Student: The target is the KH type-2 domain of ribosomal protein uS3 from Desulfovibrio desulfuricans: IRAFVKKLLYHAGLSKIEIERAGGKVRLILSTARPGIVIGRKGVEIEKLRNDLRQKFGREFSLEVNEIR

The starting antibody Fv, numbered sequentially along each chain, is: VH: QVQLVQSGAEVKKPGASVKVSCKASGYTFTSYFTHWVRQAPGQGLEWMGYIFTKVGLIKYNEKFRGKATMTSDTSASTAYMELSSLRSDDTAVYYCARAVDVQSPFDYWGQGTTVTVSS VL: DIVMTQSPSTLSASVGDRVTITCKASQDVKNGLAWYQQKPGKAPKLLISDASKLQSGVPSRFSGSGSGTEFTLTISSLQPDDFATYFCQQYYSTPPTFGQGTKLEIK

A model of the two together, with the target as the first chain:
């Protein structure tokens, strides 16, 4: 999971990826200096990521984007 | 016509929980950010977090992590915020508000939900 | 967090006056600043976005200016409907933060 997300978001300035598993749910926490680039206008880029994750791993992820300095 | 309609006022005792709803109409709920903002009596505005349901993106102000839980029902175009372990200093008006993008102003607001916590 | 400081805290003025409210950011927020009007018992209403862009349906007597760390809201000829509390908000950086408010009162 981590390597796949890192590869997809390499050009979007992703600094850190945290993966939390609780109760069969997977939460992906993305840390970036540029949350607007990771999310994209009207969420286009983050939606593509979620769709790619669903296609690759066959499950839904909950996402959080953290702004770092 | 863009509109956010919130649930009615609540009076709670310390230690209880409350769940505030925010029903969106006049726009595609999943394509916009829904923010939560509180205003304590006679005070300014304080951002609590947002939910972006298109991809299940949630962000909390760390001050409210553990106190507030934001959820949604996309089939009902409704956002929810639950406050747990209520204390008297949780007494405030709670607003939901819409934003176009993650770095955008809040262009439409719900009417507010007054939550009063008293013993 | 970026601290937004408004001045004055209270402003007394008469109908027809030109009034100016100032908002200062503790860090550069570029043009990522909004102004809101709030009347008692009501939700805030967006007036100005991107420091100077007037929202649809907002009277042209309202204007905003500034960038970076200093911003102003100007009402060119005060009307009875304009007596309210005004807040600035930065949305350049997370968390978005608000000024403490300026109460505009009738003199």
């Amino acid at each position: 999971i981590r390597a796949f997300v890192k590869k997809l978001l390499y050009h979007a300035g992703l600094s850190k990826i945290e993966i939390e598993r609780a109760g069969g749910k997977v939460r992906l926490i993305l840390s970036t200096a540029r949350p607007g680039i990771v999310i994209g206008r009207k969420g286009v880029e983050i939606e593509k990521l979620r769709n790619d994750l669903r296609q690759k791993f066959g499950r839904e992820f909950s996402l959080e984007v953290n702004e770092i300095r | 016509q863009v509109q956010l309609v919130q649930s009615g006022a609540e009076v709670k005792k310390p230690g209880a929980s409350v769940k505030v709803s925010c029903k969106a109409s006049g726009y595609t709920f999943t394509s916009y950010f829904t923010h939560w903002v509180r205003q304590a009596p006679g005070q300014g505005l304080e951002w609590m977090g947002y939910i972006f349901t298109k991809v299940g993106l949630i962000k909390y102000n760390e001050k409210f992590r553990g106190k507030a839980t934001m959820t949604s029902d996309t089939s009902a175009s409704t956002a929810y915020m639950e406050l747990s372990s209520l204390r008297s200093d949780d007494t405030a008006v709670y607003y939901c508000a819409r934003a176009v993008d993650v770095q955008s102003p809040f262009d439409y607001w719900g009417q507010g939900t007054t939550v009063t916590v008293s013993s | 967090d970026i601290v937004m400081t408004q001045s004055p805290s209270t402003l007394s003025a008469s109908v027809g006056d030109r009034v100016t409210i100032t908002c200062k950011a503790s860090q550069d927020v570029k043009n990522g600043l909004a102004w809101y009007q709030q009347k008692p018992g009501k939700a805030p209403k967006l007036l100005i976005s991107d420091a100077s862009k007037l929202q649809s349906g907002v009277p042209s007597r309202f204007s905003g200016s500034g960038s970076g760390t200093e911003f102003t809201l100007t009402i060119s000829s005060l009307q009875p409907d304009d007596f309210a509390t005004y807040f600035c908000q930065q949305y350049y950086s997370t968390p978005p933060t608000f000024g403490q408010g300026t109460k505009l009162e009738i003199k």

How does it sit?

Tutor: All structures and binding effects here are computed, not measured. Antibody residues carry VH or VL; the rest are the target's. CDR-H2 dominates: VH Ile58 pairs backbones with strand residue Leu63, VH Leu57 lies between that strand and Ile39, VH Val55 meets a helix, and VH Lys54 forms a salt bridge with Glu47. CDR-L3 reaches Glu67.

Student: Is binding diminished with VH Thr53 to Gln and VH Lys54 to Asn?

Tutor: No, it is predicted to be undiminished. VH Asn54 trades the Glu47 salt bridge for a hydrogen bond and releases Lys42's backbone, while VH Gln53 finds no steady partner. The start remains the running best.

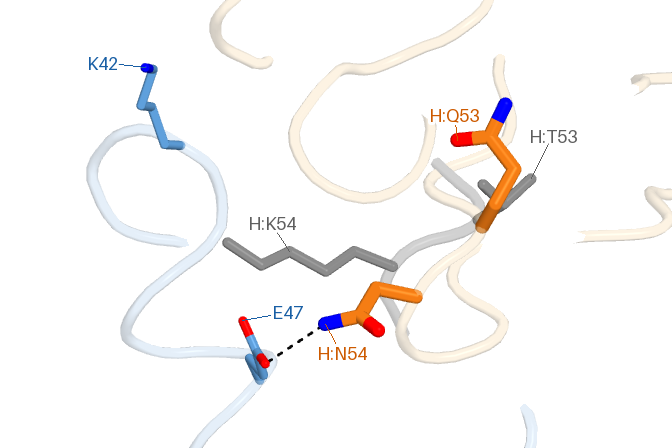
VH Lys54 to Asn and VH Thr53 to Gln (old gray, new orange), with target Lys42 and Glu47 (blue). Here and below, any dashes link polar atoms that lie close in one sampled model; the text follows the consensus of the predictions, so the two can differ.

Student: Is the variant with VL Ser93 to Arg and VL Thr94 to Glu predicted to bind more strongly?

Tutor: No, it appears comparable, so the start stays. VL Arg93 forms a salt bridge with Glu67, but VL Glu94 puts a negative charge beside it, perhaps cancelling the benefit.

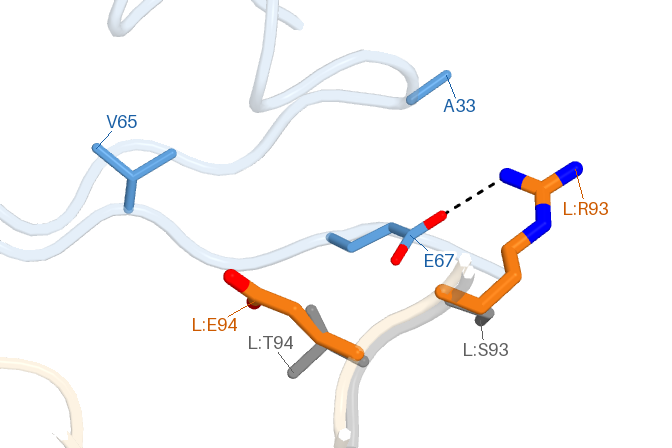
VL Ser93 to Arg and VL Thr94 to Glu, with Val65 and Glu67.

Student: Characterise the effect of VH Phe33 to Trp with VH Val102 to Ile.

Tutor: Neutral: modelled binding is essentially unaltered. The larger ring rests against Ile39 and Lys42, and isoleucine keeps the Ile39 contact, but VL Thr94 loosens its hold on Glu67. Neither substitution is kept.

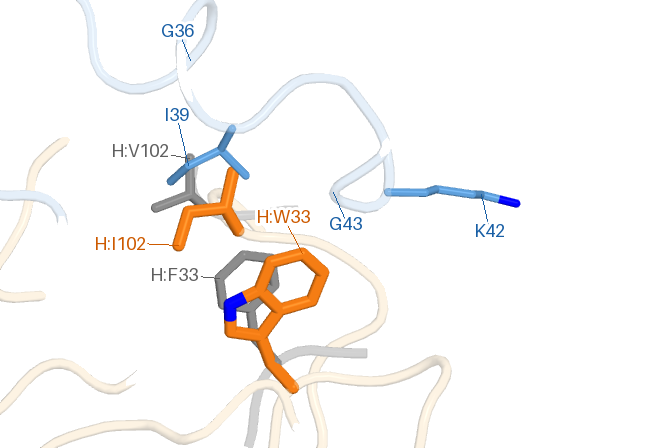
VH Phe33 to Trp and VH Val102 to Ile, with Ile39 and Lys42.

Student: Is VH Val55 to Gln with VH Lys59 to Met likely to gain or lose affinity?

Tutor: It is predicted to lose affinity, and has no reliable pose. Valine's nonpolar fit against Ile46, Glu47 and Arg50 may be missed, as may lysine's hydrogen bond to Asn66.

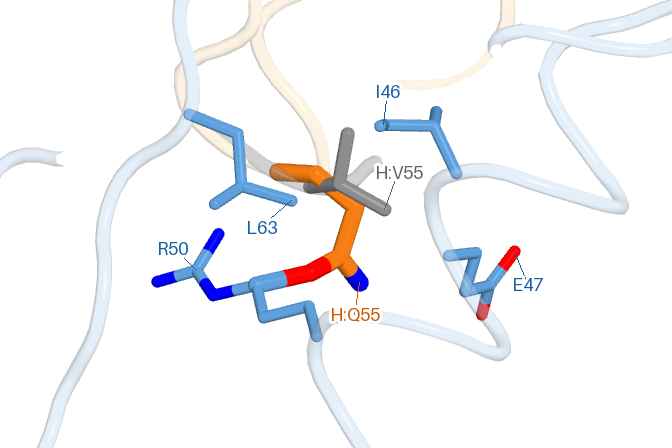
VH Val55 to Gln, with Ile46, Glu47 and Arg50.

Student: Does VH Gly56 to Asn with VL Thr94 to Gln make a poorer binder than the running best?

Tutor: No, a far better one in the predictions, and both carry forward. Where glycine only grazed the target, VH Asn56 leans on Ser62 and pairs backbones with Leu63, plausibly securing the strand. VL Gln94 keeps just the backbone bond to Glu67, and VH Lys59 gains a salt bridge with Glu64. Neither substitution can be credited alone.

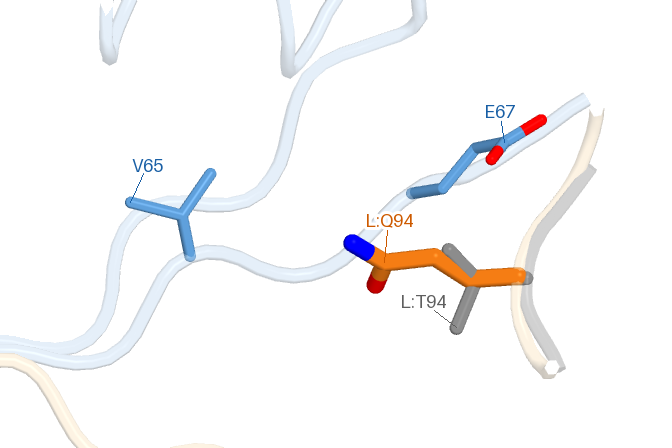
VL Thr94 to Gln, with Val65 and Glu67.

Student: Is binding diminished with VH Tyr50 to Trp and VH Val102 to Thr?

Tutor: Yes, predicted binding is greatly diminished, with no dependable pose. Tryptophan may crowd a spot where tyrosine skimmed Ile39 and Val65, or threonine's hydroxyl may suit Ile39 less than valine's methyl did.

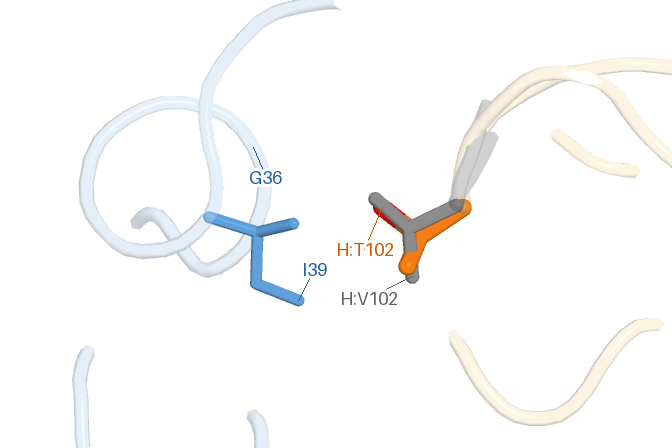
VH Val102 to Thr, laid onto the earlier pose, with Gly36 and Ile39.

Student: Is VH Val55 to Thr with VH Asn56 to Asp predicted to strengthen binding?

Tutor: No, it appears much weaker. Both largely keep their helix and strand contacts, so these explain little. Burying a hydroxyl and a charge may be costly.

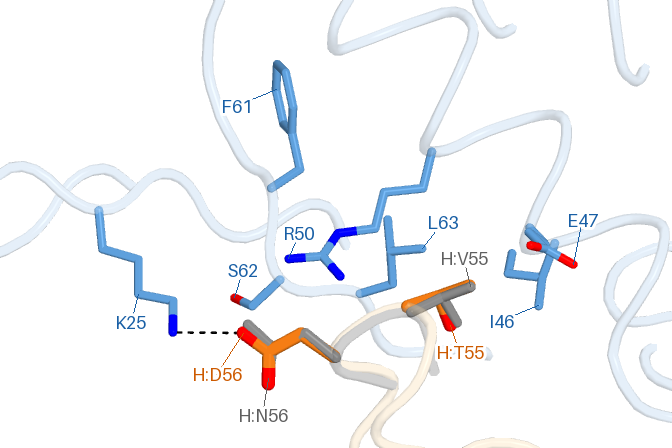
VH Val55 to Thr and VH Asn56 to Asp, with Ile46, Arg50, Ser62 and Leu63.

Student: Characterise VH Phe52 to Tyr with VH Lys54 to Asn.

Tutor: Unfavourable: computed binding suffers badly. Tyrosine keeps Gly43, reaches Ile46 and bonds to Lys42's backbone, while asparagine swaps the Glu47 salt bridge for a hydrogen bond. Asparagine was tolerated in the first trial, which casts suspicion on tyrosine, though the background differs.

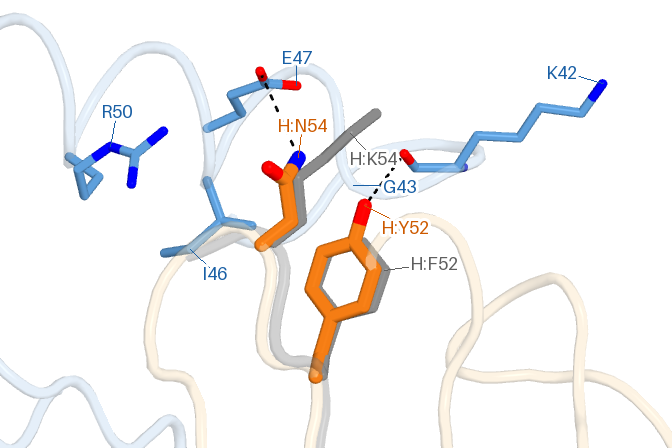
VH Phe52 to Tyr and VH Lys54 to Asn, with Lys42, Gly43 and Glu47.

Student: Assess whether VH Lys54 to Gln with VH Leu57 to Phe gains or loses affinity.

Tutor: It is expected to lose affinity. Glutamine bonds to Arg50 but abandons Glu47, and phenylalanine leaves Leu63 and Glu64 for Pro35, Asn66 and Glu67. The pose shifts, perhaps to accommodate the ring.

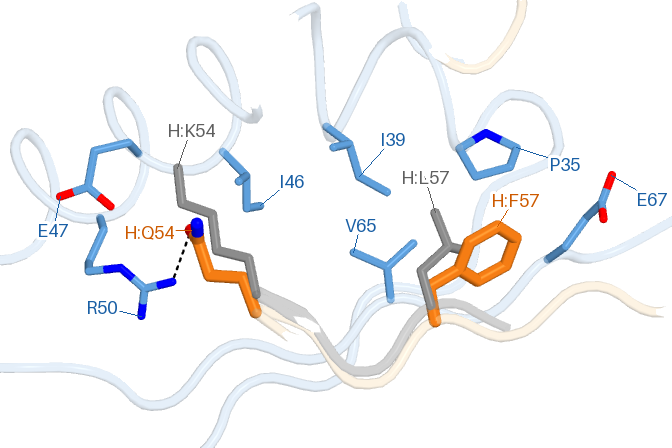
VH Leu57 to Phe and VH Lys54 to Gln, with Pro35, Ile39 and Arg50, the old binder laid onto the new pose.

Student: Does VH Phe52 to Leu with VL Gln94 to Met make a poorer binder?

Tutor: Yes, poorer as modelled. Leucine scarcely reaches Gly43, where the ring lay, while methionine preserves the backbone bond to Glu67. A flat ring probably covers glycine better.

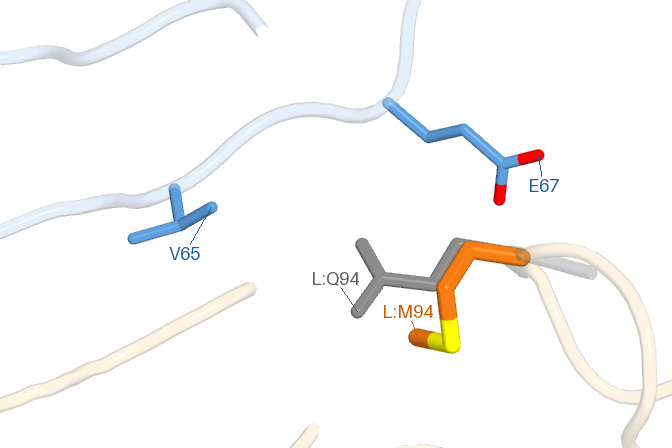
VL Gln94 to Met, with Val65 and Glu67.

Student: Is binding diminished with VH Lys54 to Glu and VL Ser93 to Gly?

Tutor: Yes, predicted binding falls sharply, and the pose changes. Glutamate pairs with Arg50 but likely repels Glu47, lysine's former partner. Glycine gives up serine's hydrogen bond to Glu67.

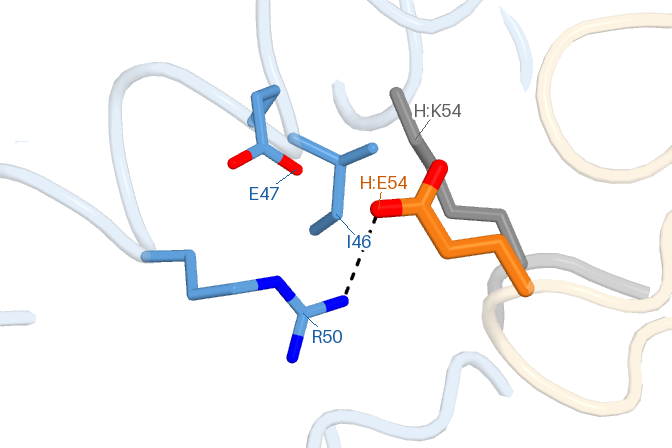
VH Lys54 to Glu, with Glu47 and Arg50, the old binder laid onto the new pose.

Student: Is VH Lys54 to Ser with VH Val55 to Leu predicted to strengthen binding?

Tutor: No, it appears far weaker, and its placement is uncertain. Serine cannot form the Glu47 salt bridge, and leucine may be too bulky for valine's place against the helix.

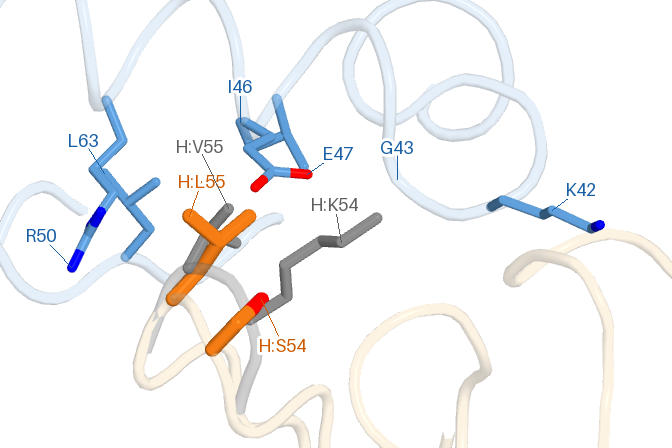
VH Lys54 to Ser and VH Val55 to Leu, with Ile46, Glu47 and Arg50.

Student: Characterise VH Ser31 to Asp with VH Thr53 to Ser.

Tutor: Favourable: predicted binding improves, making this the running best. VH Asp31 touches Lys42 where serine had no steady partner, perhaps helped by their opposite charges. VH Ser53, like threonine, stays off the target. VH Phe33 settles on Ile39 and VH Phe52 on Lys42, though VH Lys54 loses its salt bridge.

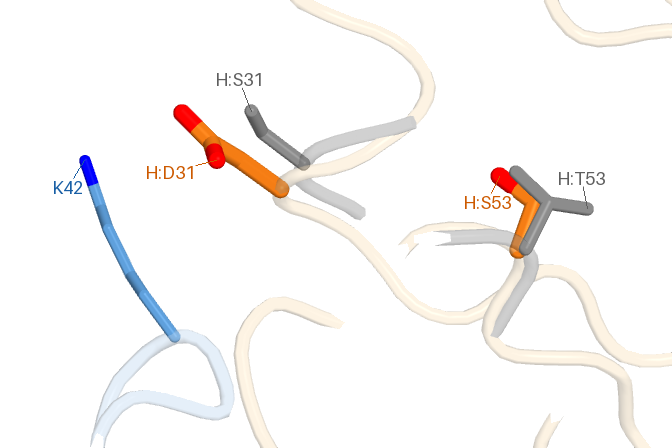
VH Ser31 to Asp and VH Thr53 to Ser, with Lys42.

Student: Is VH Asp31 to Ile with VH Asp101 to Pro likely to gain or lose affinity?

Tutor: A large loss is expected. Isoleucine lets go of Lys42, although proline presses on it where aspartate only brushed past. Removing both acids near that lysine may be the cost.

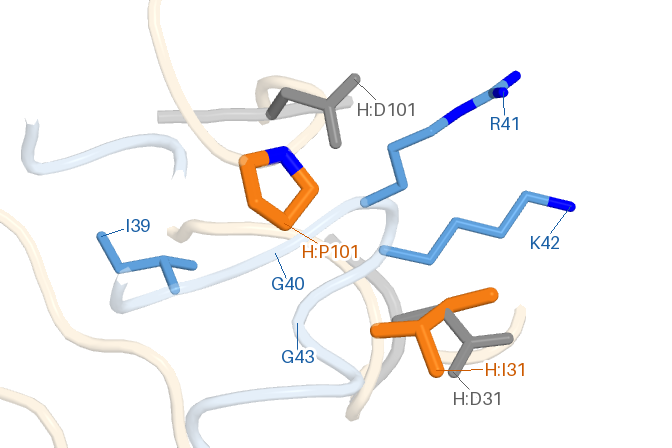
VH Asp31 to Ile and VH Asp101 to Pro, with Arg41 and Lys42.

Student: Does VH Val55 to Ile with VL Ser93 to Arg make a poorer binder than the running best?

Tutor: Yes, far poorer by prediction. Isoleucine keeps the helix but loses Leu63, and VH Asn56 leaves Ser62. Arginine loses serine's Glu67 hydrogen bond and approaches the similarly charged Arg69. Bulk or repulsion could be responsible, though this arginine was tolerated beside VL Glu94.

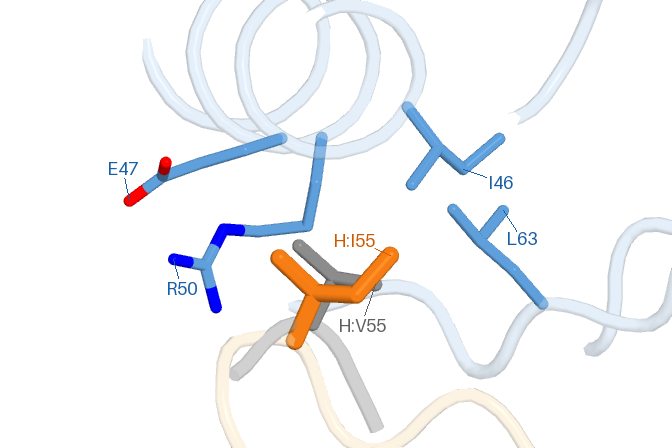
VH Val55 to Ile, with Ile46, Arg50 and Leu63.

Student: Assess whether VH Val55 to Ala with VL Tyr92 to Glu gains or loses affinity.

Tutor: It is predicted to gain affinity, and both substitutions are kept. Alanine holds Ile46 and Glu47 but releases Arg50 and Leu63. VH Asn56 now reaches Arg50, VH Phe52 meets Ile46 and VH Lys54 regains its salt bridge, suggesting a closer fit. VL position 92 has no steady contact before or after, but may contribute indirectly.

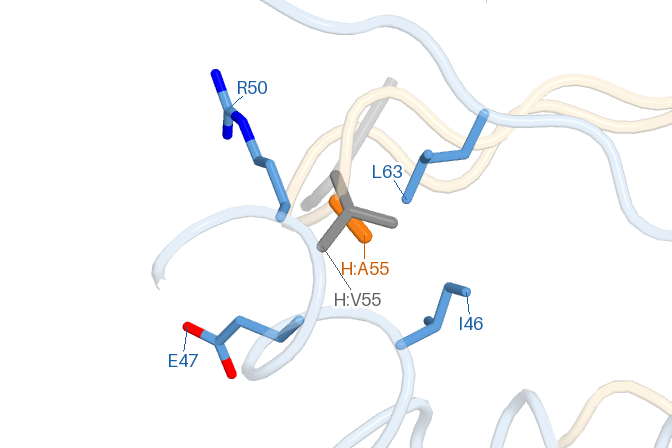
VH Val55 to Ala, with Ile46, Glu47 and Arg50.

Student: Is binding diminished with VH Leu57 to Ile and VH Lys59 to Met?

Tutor: Yes, severely in the predictions, with no trustworthy pose. Isoleucine branches nearer the backbone and may not fit leucine's seat among Ile39, Ile46, Leu63 and Val65. Methionine cannot replace lysine's polar bonds to Glu64 and Asn66.

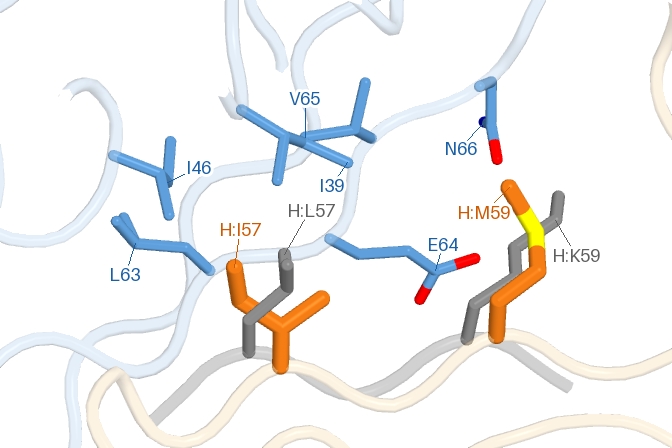
VH Leu57 to Ile and VH Lys59 to Met, with Ile39, Leu63, Glu64 and Asn66.

Student: Which design is best overall?

Tutor: The one with VH Asp31, Ser53, Ala55 and Asn56, plus VL Glu92 and Gln94. It is predicted to bind far better than the start, through a confidently modelled interface: VH: QVQLVQSGAEVKKPGASVKVSCKASGYTFTDYFTHWVRQAPGQGLEWMGYIFSKANLIKYNEKFRGKATMTSDTSASTAYMELSSLRSDDTAVYYCARAVDVQSPFDYWGQGTTVTVSS VL: DIVMTQSPSTLSASVGDRVTITCKASQDVKNGLAWYQQKPGKAPKLLISDASKLQSGVPSRFSGSGSGTEFTLTISSLQPDDFATYFCQQYESQPPTFGQGTKLEIK

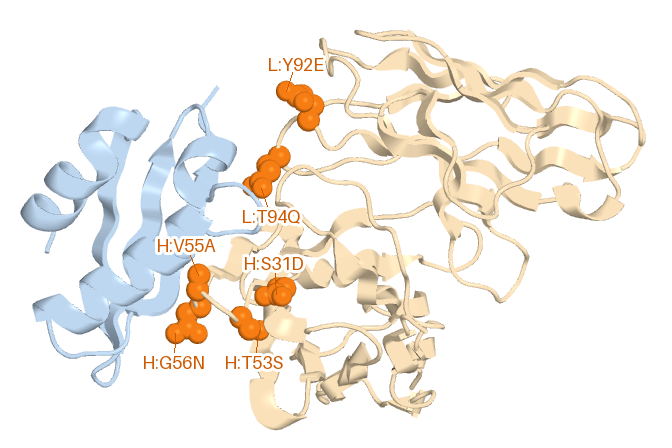
The final complex, target pale blue and binder pale orange, with side chains that differ from the start as orange spheres.

Student: What does this target want from a binder?

Tutor: The predictions favour a CDR-H2 fitted closely between helix and strand. VH Asn56 and VH Ile58 pair backbones with Leu63, VH Leu57 fills the hydrophobic patch, VH Phe52 covers Gly43, and a small VH Ala55 sits against Ile46.

Around that core they favour complementary partners: VH Lys54 for Glu47, VH Lys59 for Glu64 and Asn66, acids near Lys42, nonpolar VH Val102 on Ile39, and CDR-L3 hydrogen bonds to Glu67.

They disfavour bulky or polar residues at VH 55, acids at VH 54 or 56, a reshaped VH 52 or 57, and methionine at VH 59. Because the substitutions come in pairs, each single-position preference remains an inference.